# Nanobody mutations against an E. coli PapB/FocB regulator

The starting design is a 114-residue nanobody that sits against a largely helical surface of its target, a PapB/FocB family fimbrial expression transcriptional regulator from Escherichia coli.

Target: MDDYVSVCWVEQKIKDGFIPGEMTDTHFNLLVALTTIYSEKVILALRLYLVDGYPRKDACERYNVSPGYFSVCLNRLDRTYRTARVLADYYFQV

Starting nanobody: QVQLVESGGGLVQAGGSLRLSCAASGSIASALWMGWYRQAPGKQRELVAAIYINGTKIYADSVKGRFTLSRDNAKNTVYLQMNSLKPEDTAVYYCNVLGYYDYWGQGTQVTVSS

In silico complex, binder last:
């Protein structure tokens, strides 16, 4: 409760990026399918982070993925996500 | 509308093999991904193996090296070859195809006796 201002800032930053463990299995699979990520290792690491909620250091270590390559692929997913959100406005009217 | 029919489950001794098939009533050539999940009693459904539209395959750590996923687009069928089966592989196996909708089969039981 004493962190209301901090929560607003964190929620805004998280809204512009991914929250570990919040992505559903189907949502993750959709995003990966829209990318050209071909590495099983990095897909499994991203899944451990985004779907299962493990720390990114643990995800990278478990699948032997460099932190830099992980970040590149995570950024690809984020760009795909943002593009899909905008694209949805053209298919669905609320 | 796509219907999925799993087959190939059953009872097998530890160390044995089974091949699961998932036949789709419609085209799966443009499916975004397809694969298998399993659910053991008292546990949550977990990913076993899947293939994305770009051809990339992923396997759960617990089955890697023992299970092989494949597909035949001409037959609209997804296969799971399960070798070196363990009692821990006992579960209901569900076929899942992500196409126009998120399609699920009704499940096939796999039981591995020790």
């Amino acid at each position: 409760m004493d962190d209301y201002v901090s929560v607003c800032w964190v929620e805004q930053k998280i809204k512009d990026g991914f929250i570990p463990g919040e992505m559903t299995d189907t949502h993750f699979n959709l995003l990966v399918a829209l990318t050209t990520i071909y590495s099983e290792k990095v897909i499994l690491a991203l899944r451990l982070y985004l779907v299962d909620g493990y720390p990114r250091k643990d995800a990278c270590e478990r699948y032997n993925v460099s932190p830099g390559y992980f970040s590149v692929c995570l950024n690809r997913l984020d760009r795909t996500y943002r593009t899909a959100r905008v694209l949805a406005d053209y298919y669905f009217q609320v | 509308q796509v219907q999925l029919v799993e087959s190939g489950g059953g009872l097998v001794q530890a160390g044995g093999s089974l091949r699961l098939s998932c036949a789709a009533s419609g085209s799966i050539a443009s499916a975004l991904w397809m694969g298998w999940y399993r659910q053991a009693p008292g546990k949550q459904r977990e990913l076993v193996a899947a293939i994305y539209i770009n051809g990339t395959k992923i396997y759960a750590d617990s089955v890697k090296g023992r299970f092989t996923l494949s597909r035949d687009n001409a037959k609209n069928t997804v296969y799971l070859q399960m070798n070196s089966l363990k009692p821990e592989d006992t579960a209901v196996y569900y076929c899942n195809v992500l196409g126009y909708y998120d399609y699920w089969g009704q499940g096939t039981q796999v039981t591995v006796s020790s």

Numbering is sequential along each chain. The nanobody's CDR2 lies across target residues from N29 to I43, CDR1 touches N29 and A33, and CDR3 reaches L30. The framework adds contacts with target D25, N29, E40, R47 and Y63.

Every structure and binding outcome here is computed, and none is measured. Each variant is compared with the baseline, the best design so far. Mutated positions always belong to the nanobody.

## What follows from Y to L at position 52 and Y to R at position 59?

Prediction: The pair is expected to reduce affinity sharply. In CDR2, Y52 hydrogen-bonds to target N29 and rests against N29, V32, A33 and I43, while the backbone of Y59 bonds to target E40. The variant cannot be placed reliably. Leucine lacks tyrosine's ring and hydroxyl, which may matter, though neither mutation is isolated.

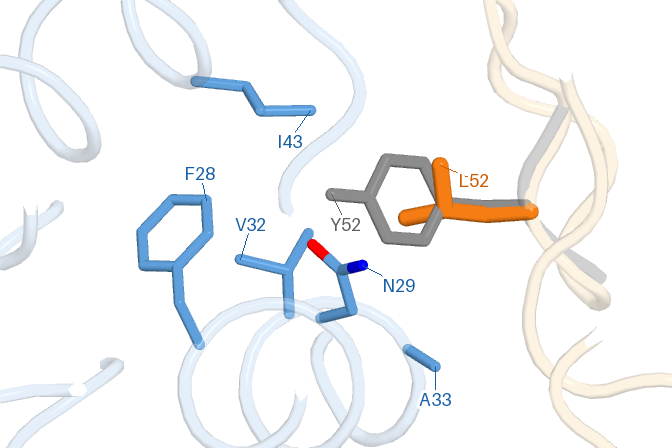
Y to L at position 52 near target N29, V32, A33 and I43, with the old side chain gray, the new orange and target residues blue. Each close-up shows one of several predicted models, with close polar atoms joined by dashes; some don't hold up in repeat predictions, and the text doesn't count them.

## How about Y to P at position 52 and N to K at position 54?

Prediction: This is predicted to be very damaging, and no dependable pose emerges. N54 ordinarily hydrogen-bonds to the backbone of target I37 and touches Y38. Lysine may be too long for that bond, and proline may distort CDR2.

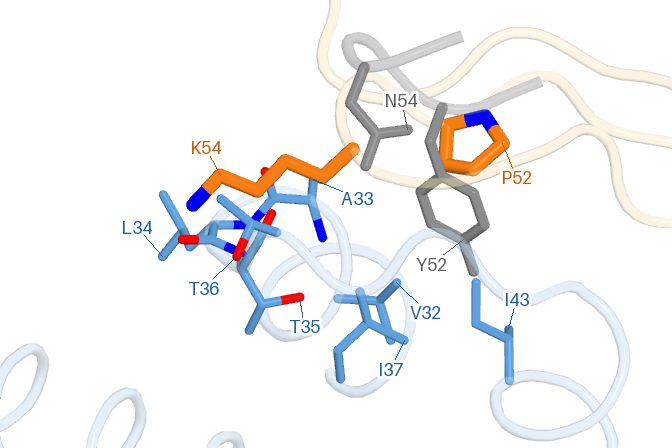
Y to P at position 52 and N to K at position 54, overlaid on the baseline pose near target V32, A33 and I37.

## What do I to F at position 53 and T to M at position 56 do?

Prediction: They are expected to reduce affinity greatly. In CDR2, I53 only grazes target A33, and T56 leans on target Y38. The variant's placement is uncertain, but either larger side chain could crowd the loop.

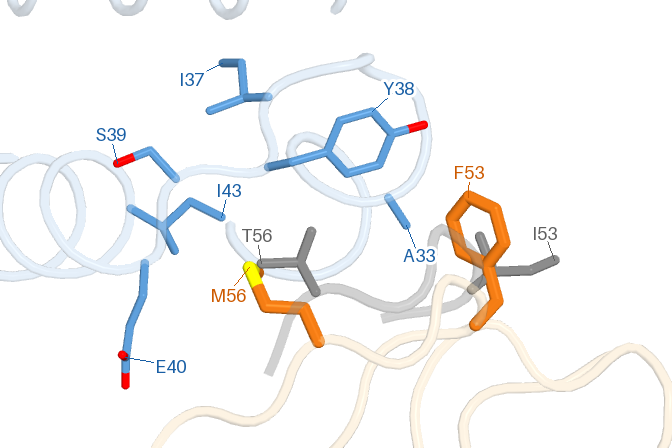
I to F at position 53 and T to M at position 56, near target A33 and Y38.

## And T to I at position 56 with Y to K at position 59?

Prediction: The combination is predicted to be damaging. Isoleucine keeps threonine's branching but removes a hydroxyl beside target Y38, while lysine adds positive charge near target E40. Without a trustworthy pose, the cause stays open.

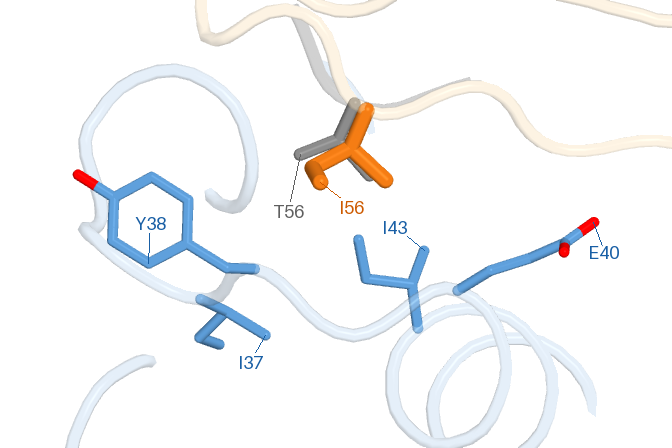
T to I at position 56, near target Y38 and E40.

## What happens with Y to A at position 59?

Prediction: The mutation is predicted to be tolerated, scarcely differing from the baseline. A59 keeps the backbone hydrogen bond to target E40, suggesting that the ring is dispensable here. The starting design remains the baseline.

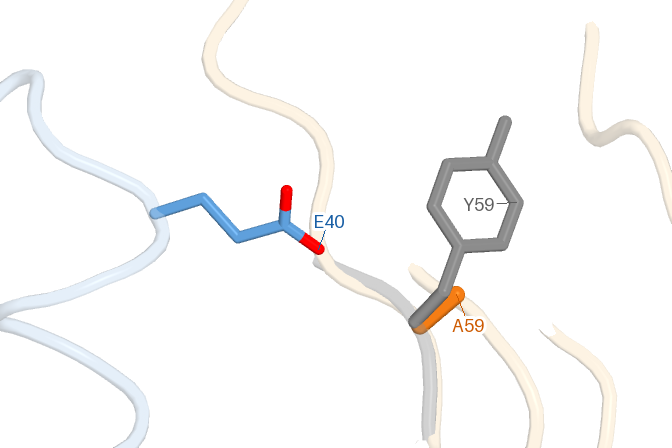
Y to A at position 59, beside target E40.

## What about Y to H at position 52?

Prediction: This single mutation is expected to reduce affinity severely, and it leaves no reliable pose. Histidine is aromatic but shorter and more polar than tyrosine. It probably cannot both bond to target N29 and cover the nonpolar V32, A33 and I43.

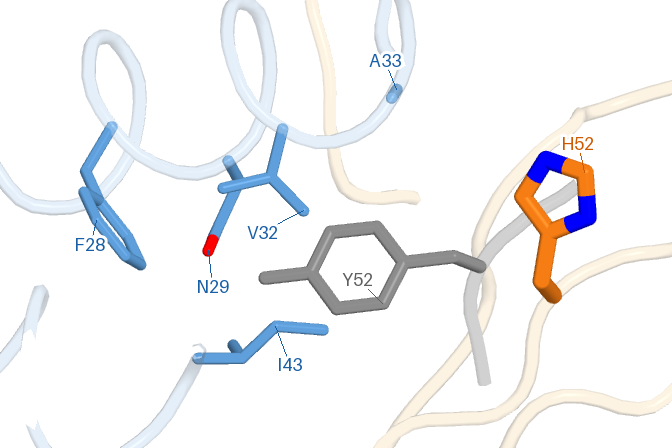
Y to H at position 52, overlaid on the baseline pose near target N29, V32, A33 and I43.

## How do Y to S at position 52 and N to I at position 54 fare?

Prediction: They are predicted to be highly damaging, with the placement unresolved. Serine offers a hydroxyl without tyrosine's reach toward target N29, and isoleucine's side chain cannot hydrogen-bond to target I37. Either loss could contribute.

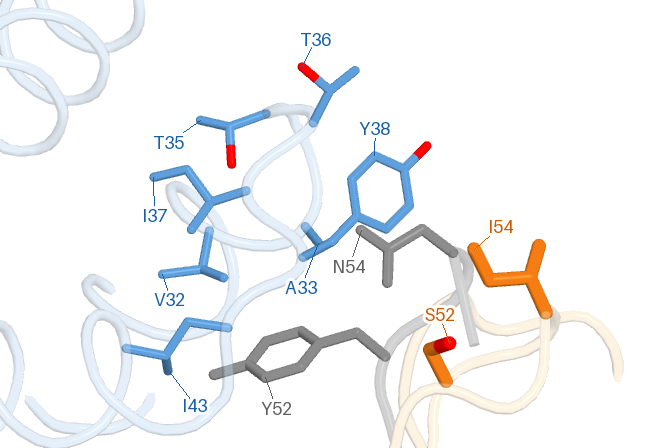
Y to S at position 52 and N to I at position 54, overlaid on the baseline pose near target A33, I37 and Y38.

## What comes of W to H at position 33 and T to W at position 56?

Prediction: The variant is expected to reduce affinity steeply. It shrinks the CDR1 ring lying against target N29 and puts a bulky one beside target Y38. Crowding is plausible, but no convincing pose confirms it.

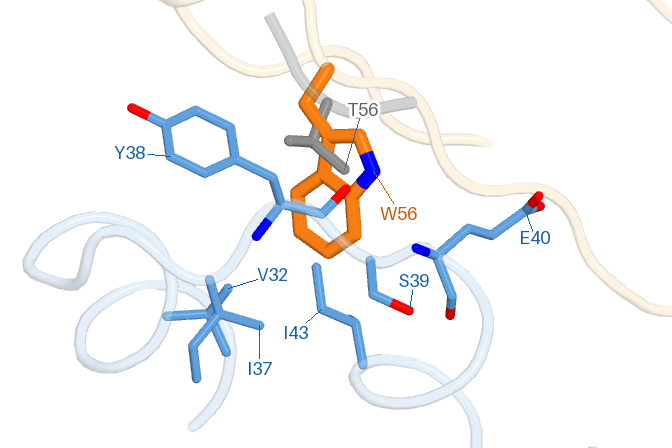
T to W at position 56, overlaid on the baseline pose near target Y38 and I43.

## And T to I at position 56 with L to V at position 98?

Prediction: This is predicted to be damaging, and the pose is uncertain. Valine shortens the CDR3 side chain that touches target L30. Both variants with I56 fall behind, casting suspicion on isoleucine beside target Y38 without isolating it.

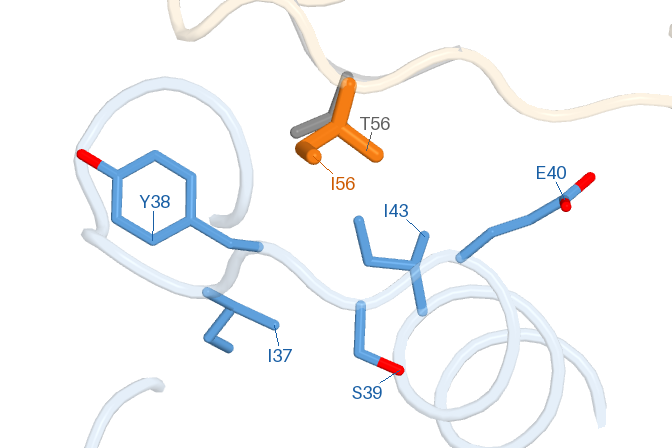
T to I at position 56, near target Y38 and I43.

## What does L to G at position 98 do?

Prediction: It is expected to enhance affinity. Position 98 gives up its contact with target L30, but nanobody W33 now reaches target T26 and L30, and nanobody I58 gains target L44. Removing the leucine may let the large tryptophan settle closer. This variant becomes the baseline.

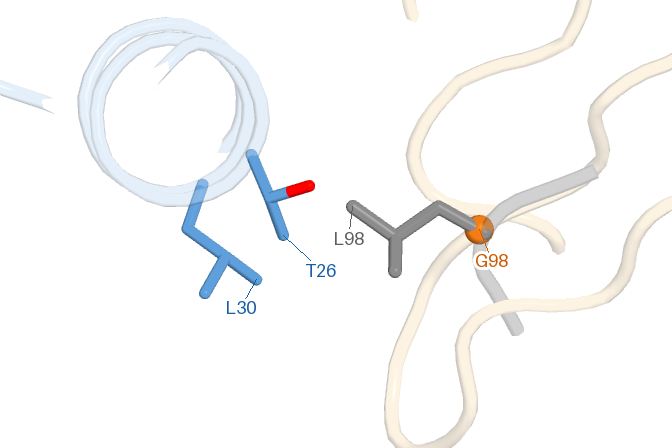
L to G at position 98, near target T26 and L30.

## How about W to F at position 33?

Prediction: It is predicted to be tolerated, roughly matching the baseline. F33 keeps the contact with target N29 but loses T26 and L30, so those extra contacts may not fully explain the preceding gain. The baseline keeps W33.

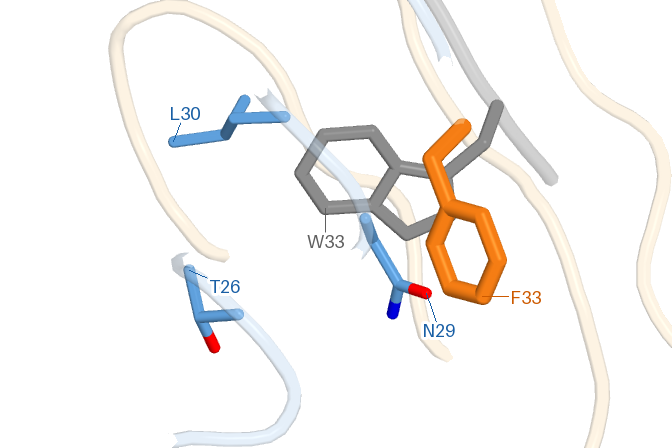
W to F at position 33, near target T26, N29 and L30.

## What follows from Y to N at position 59?

Prediction: The mutation is expected to reduce affinity. The backbone bond to target E40 survives, as it does with alanine, so the contacts do not explain the decline.

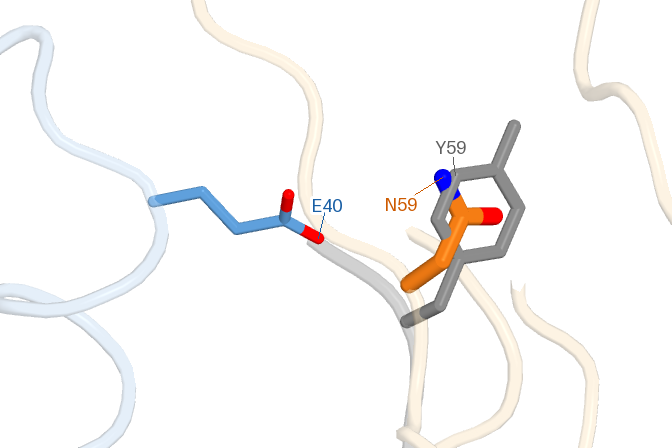
Y to N at position 59, beside target E40.

## What about Y to E at position 52 and T to W at position 56?

Prediction: Together they are predicted to be severely damaging, with no credible pose. Glutamate would bring charge to the nonpolar target patch under Y52. Tryptophan may not fit where T56 now touches target Y38 and I43.

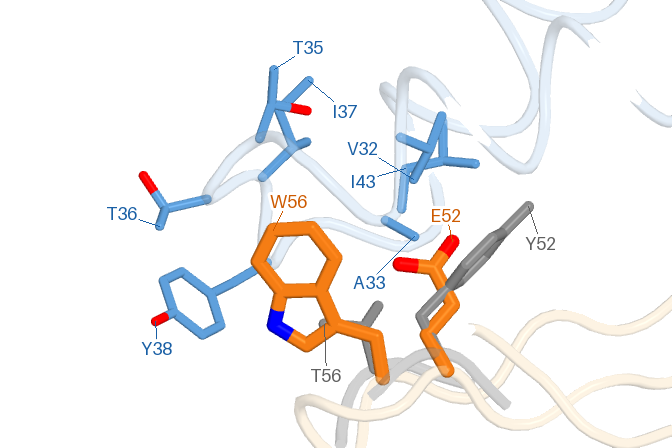
Y to E at position 52 and T to W at position 56, overlaid on the baseline pose near target V32, Y38 and I43.

## How do W to Y at position 33 and G to L at position 98 fare?

Prediction: The pair is predicted to be advantageous. Y33 keeps touching target N29 and adds a hydrogen bond to it. It loses target T26 and L30, but the restored L98 covers both, along with N29. The smaller ring may leave room for leucine while supplying a useful hydroxyl. Both mutations enter the baseline.

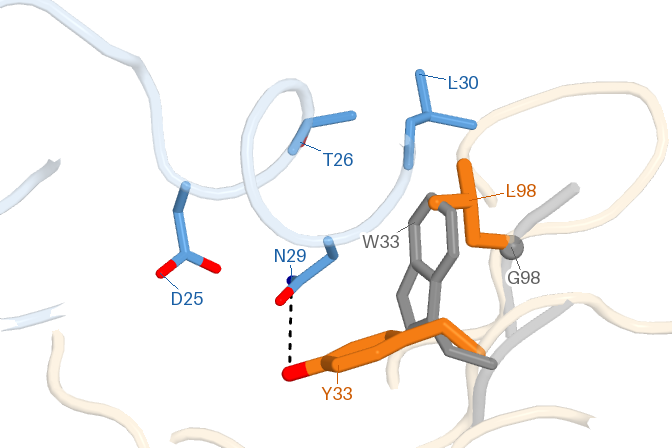
W to Y at position 33 and G to L at position 98, near target T26, N29 and L30.

## And Y to G at position 100 with D to N at position 102?

Prediction: These CDR3 mutations are expected to enhance affinity. Position 100 has no lasting target contact before or after. N102 retains D102's hydrogen bond to target T26 but not its packing, and nanobody L98 loses target N29. The contacts do not account for the gain, which might reflect loop flexibility or the removed charge. Both are carried forward.

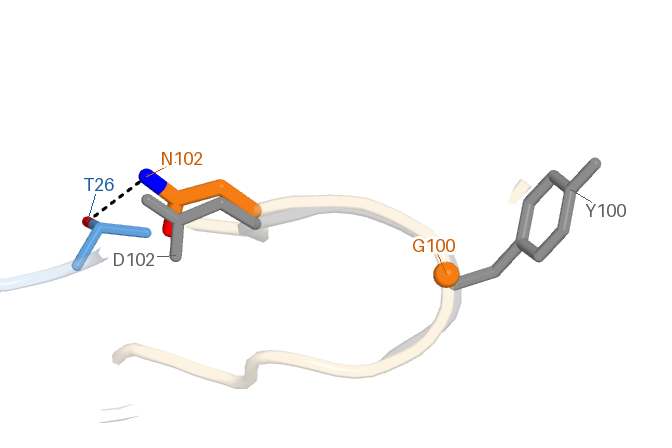
Y to G at position 100 and D to N at position 102, near target T26.

## What comes of Y to E at position 33 and L to Q at position 98?

Prediction: They are predicted to be strongly damaging. E33 still touches target N29 but loses the hydrogen bond, while Q98 keeps target T26 and loses L30. This patch seems to prefer a ring and a nonpolar neighbor to two flexible polar side chains.

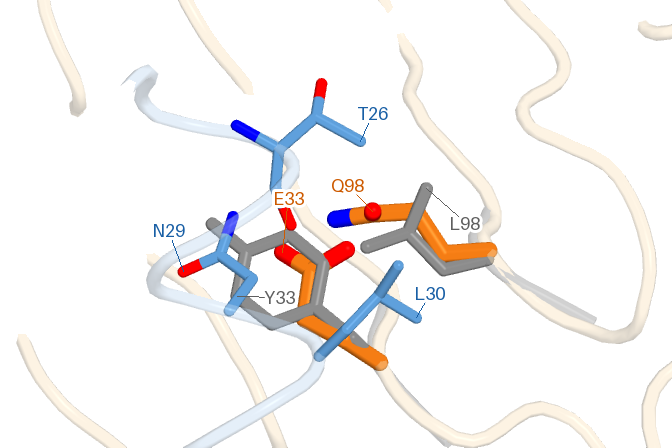
Y to E at position 33 and L to Q at position 98, near target T26, N29 and L30.

## What happens with A to S at position 29?

Prediction: It is predicted to be tolerated, with little change. Neither side chain at this CDR1 position stays in touch with the target, which probably explains the indifference. The baseline keeps alanine.

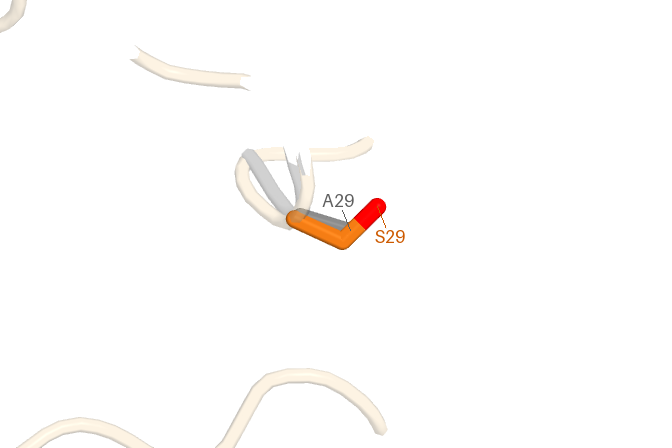
A to S at position 29, with no target residue close enough to draw.

## How about Y to D at position 52 and N to S at position 102?

Prediction: The pair is expected to reduce affinity drastically, and the pose becomes unreliable. Aspartate is short and charged where Y52 covers target V32, A33 and I43. Serine may also miss N102's bond to target T26, though earlier variants make position 52 the likelier cause.

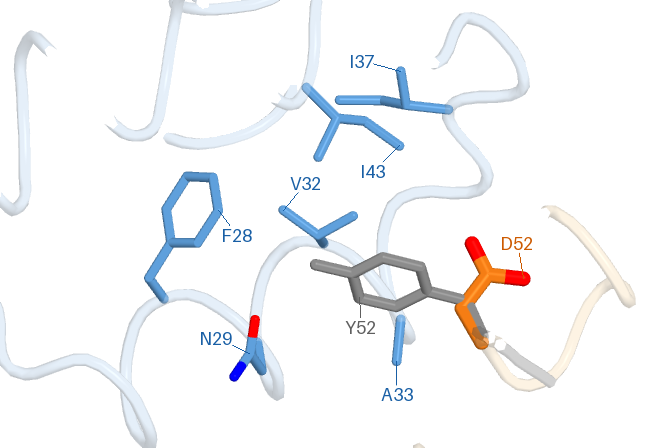
Y to D at position 52, overlaid on the baseline pose near target N29, V32, A33 and I43.

## What does I to F at position 58 do?

Prediction: It is predicted to be very damaging. In CDR2, I58 nestles against helical target residues E40, I43 and L44. Phenylalanine yields no dependable pose, suggesting that a broad, rigid ring fits poorly here despite being nonpolar.

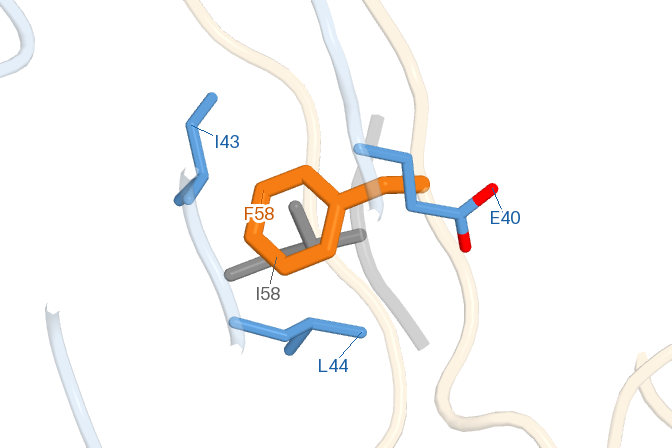
I to F at position 58, near target E40, I43 and L44.

## Which design comes out ahead?

The best design carries W to Y at position 33, Y to G at position 100 and D to N at position 102, with leucine restored at 98. It is expected to enhance affinity greatly over the start, and its interface is modelled with confidence.

Final nanobody: QVQLVESGGGLVQAGGSLRLSCAASGSIASALYMGWYRQAPGKQRELVAAIYINGTKIYADSVKGRFTLSRDNAKNTVYLQMNSLKPEDTAVYYCNVLGGYNYWGQGTQVTVSS

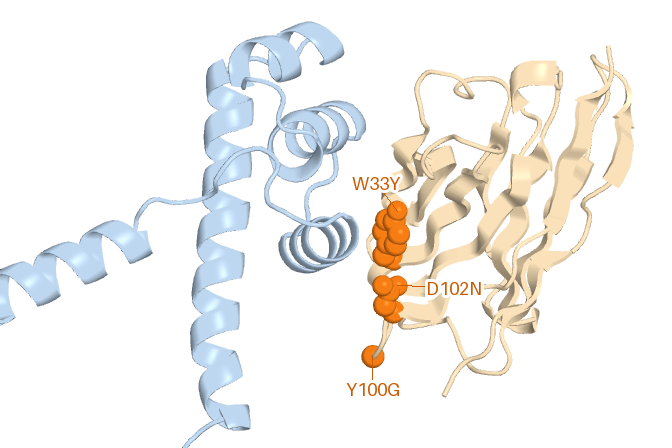
The final complex, with the target pale blue, the nanobody pale orange and side chains that differ from the start as orange spheres.

## What does this target want from a binder?

The predictions favor tyrosine at nanobody position 52, bonding to target N29 while covering V32, A33 and I43. Every variant replacing it fares far worse. They also favor compact, branched I58 against target E40, I43 and L44. N54 and T56 seem best retained beside target I37 and Y38, although neither is mutated alone.

Around target T26, N29 and L30, the favored pairing is a hydrogen-bonding aromatic Y33 with nonpolar L98. Nearby, G100 and neutral N102 are favored together. Position 59 bonds through its backbone and accepts alanine, though asparagine does worse.

The nanobody framework completes the modelled interface, untested by mutation: Y37 bonds to target D25 and N29, L47 touches R47, D61 bonds to Y63, and K64 forms a salt bridge with E40.

The predictions argue against replacing Y52, adding bulk at 56 or 58, and pairing an acidic residue at 33 with a polar one at 98.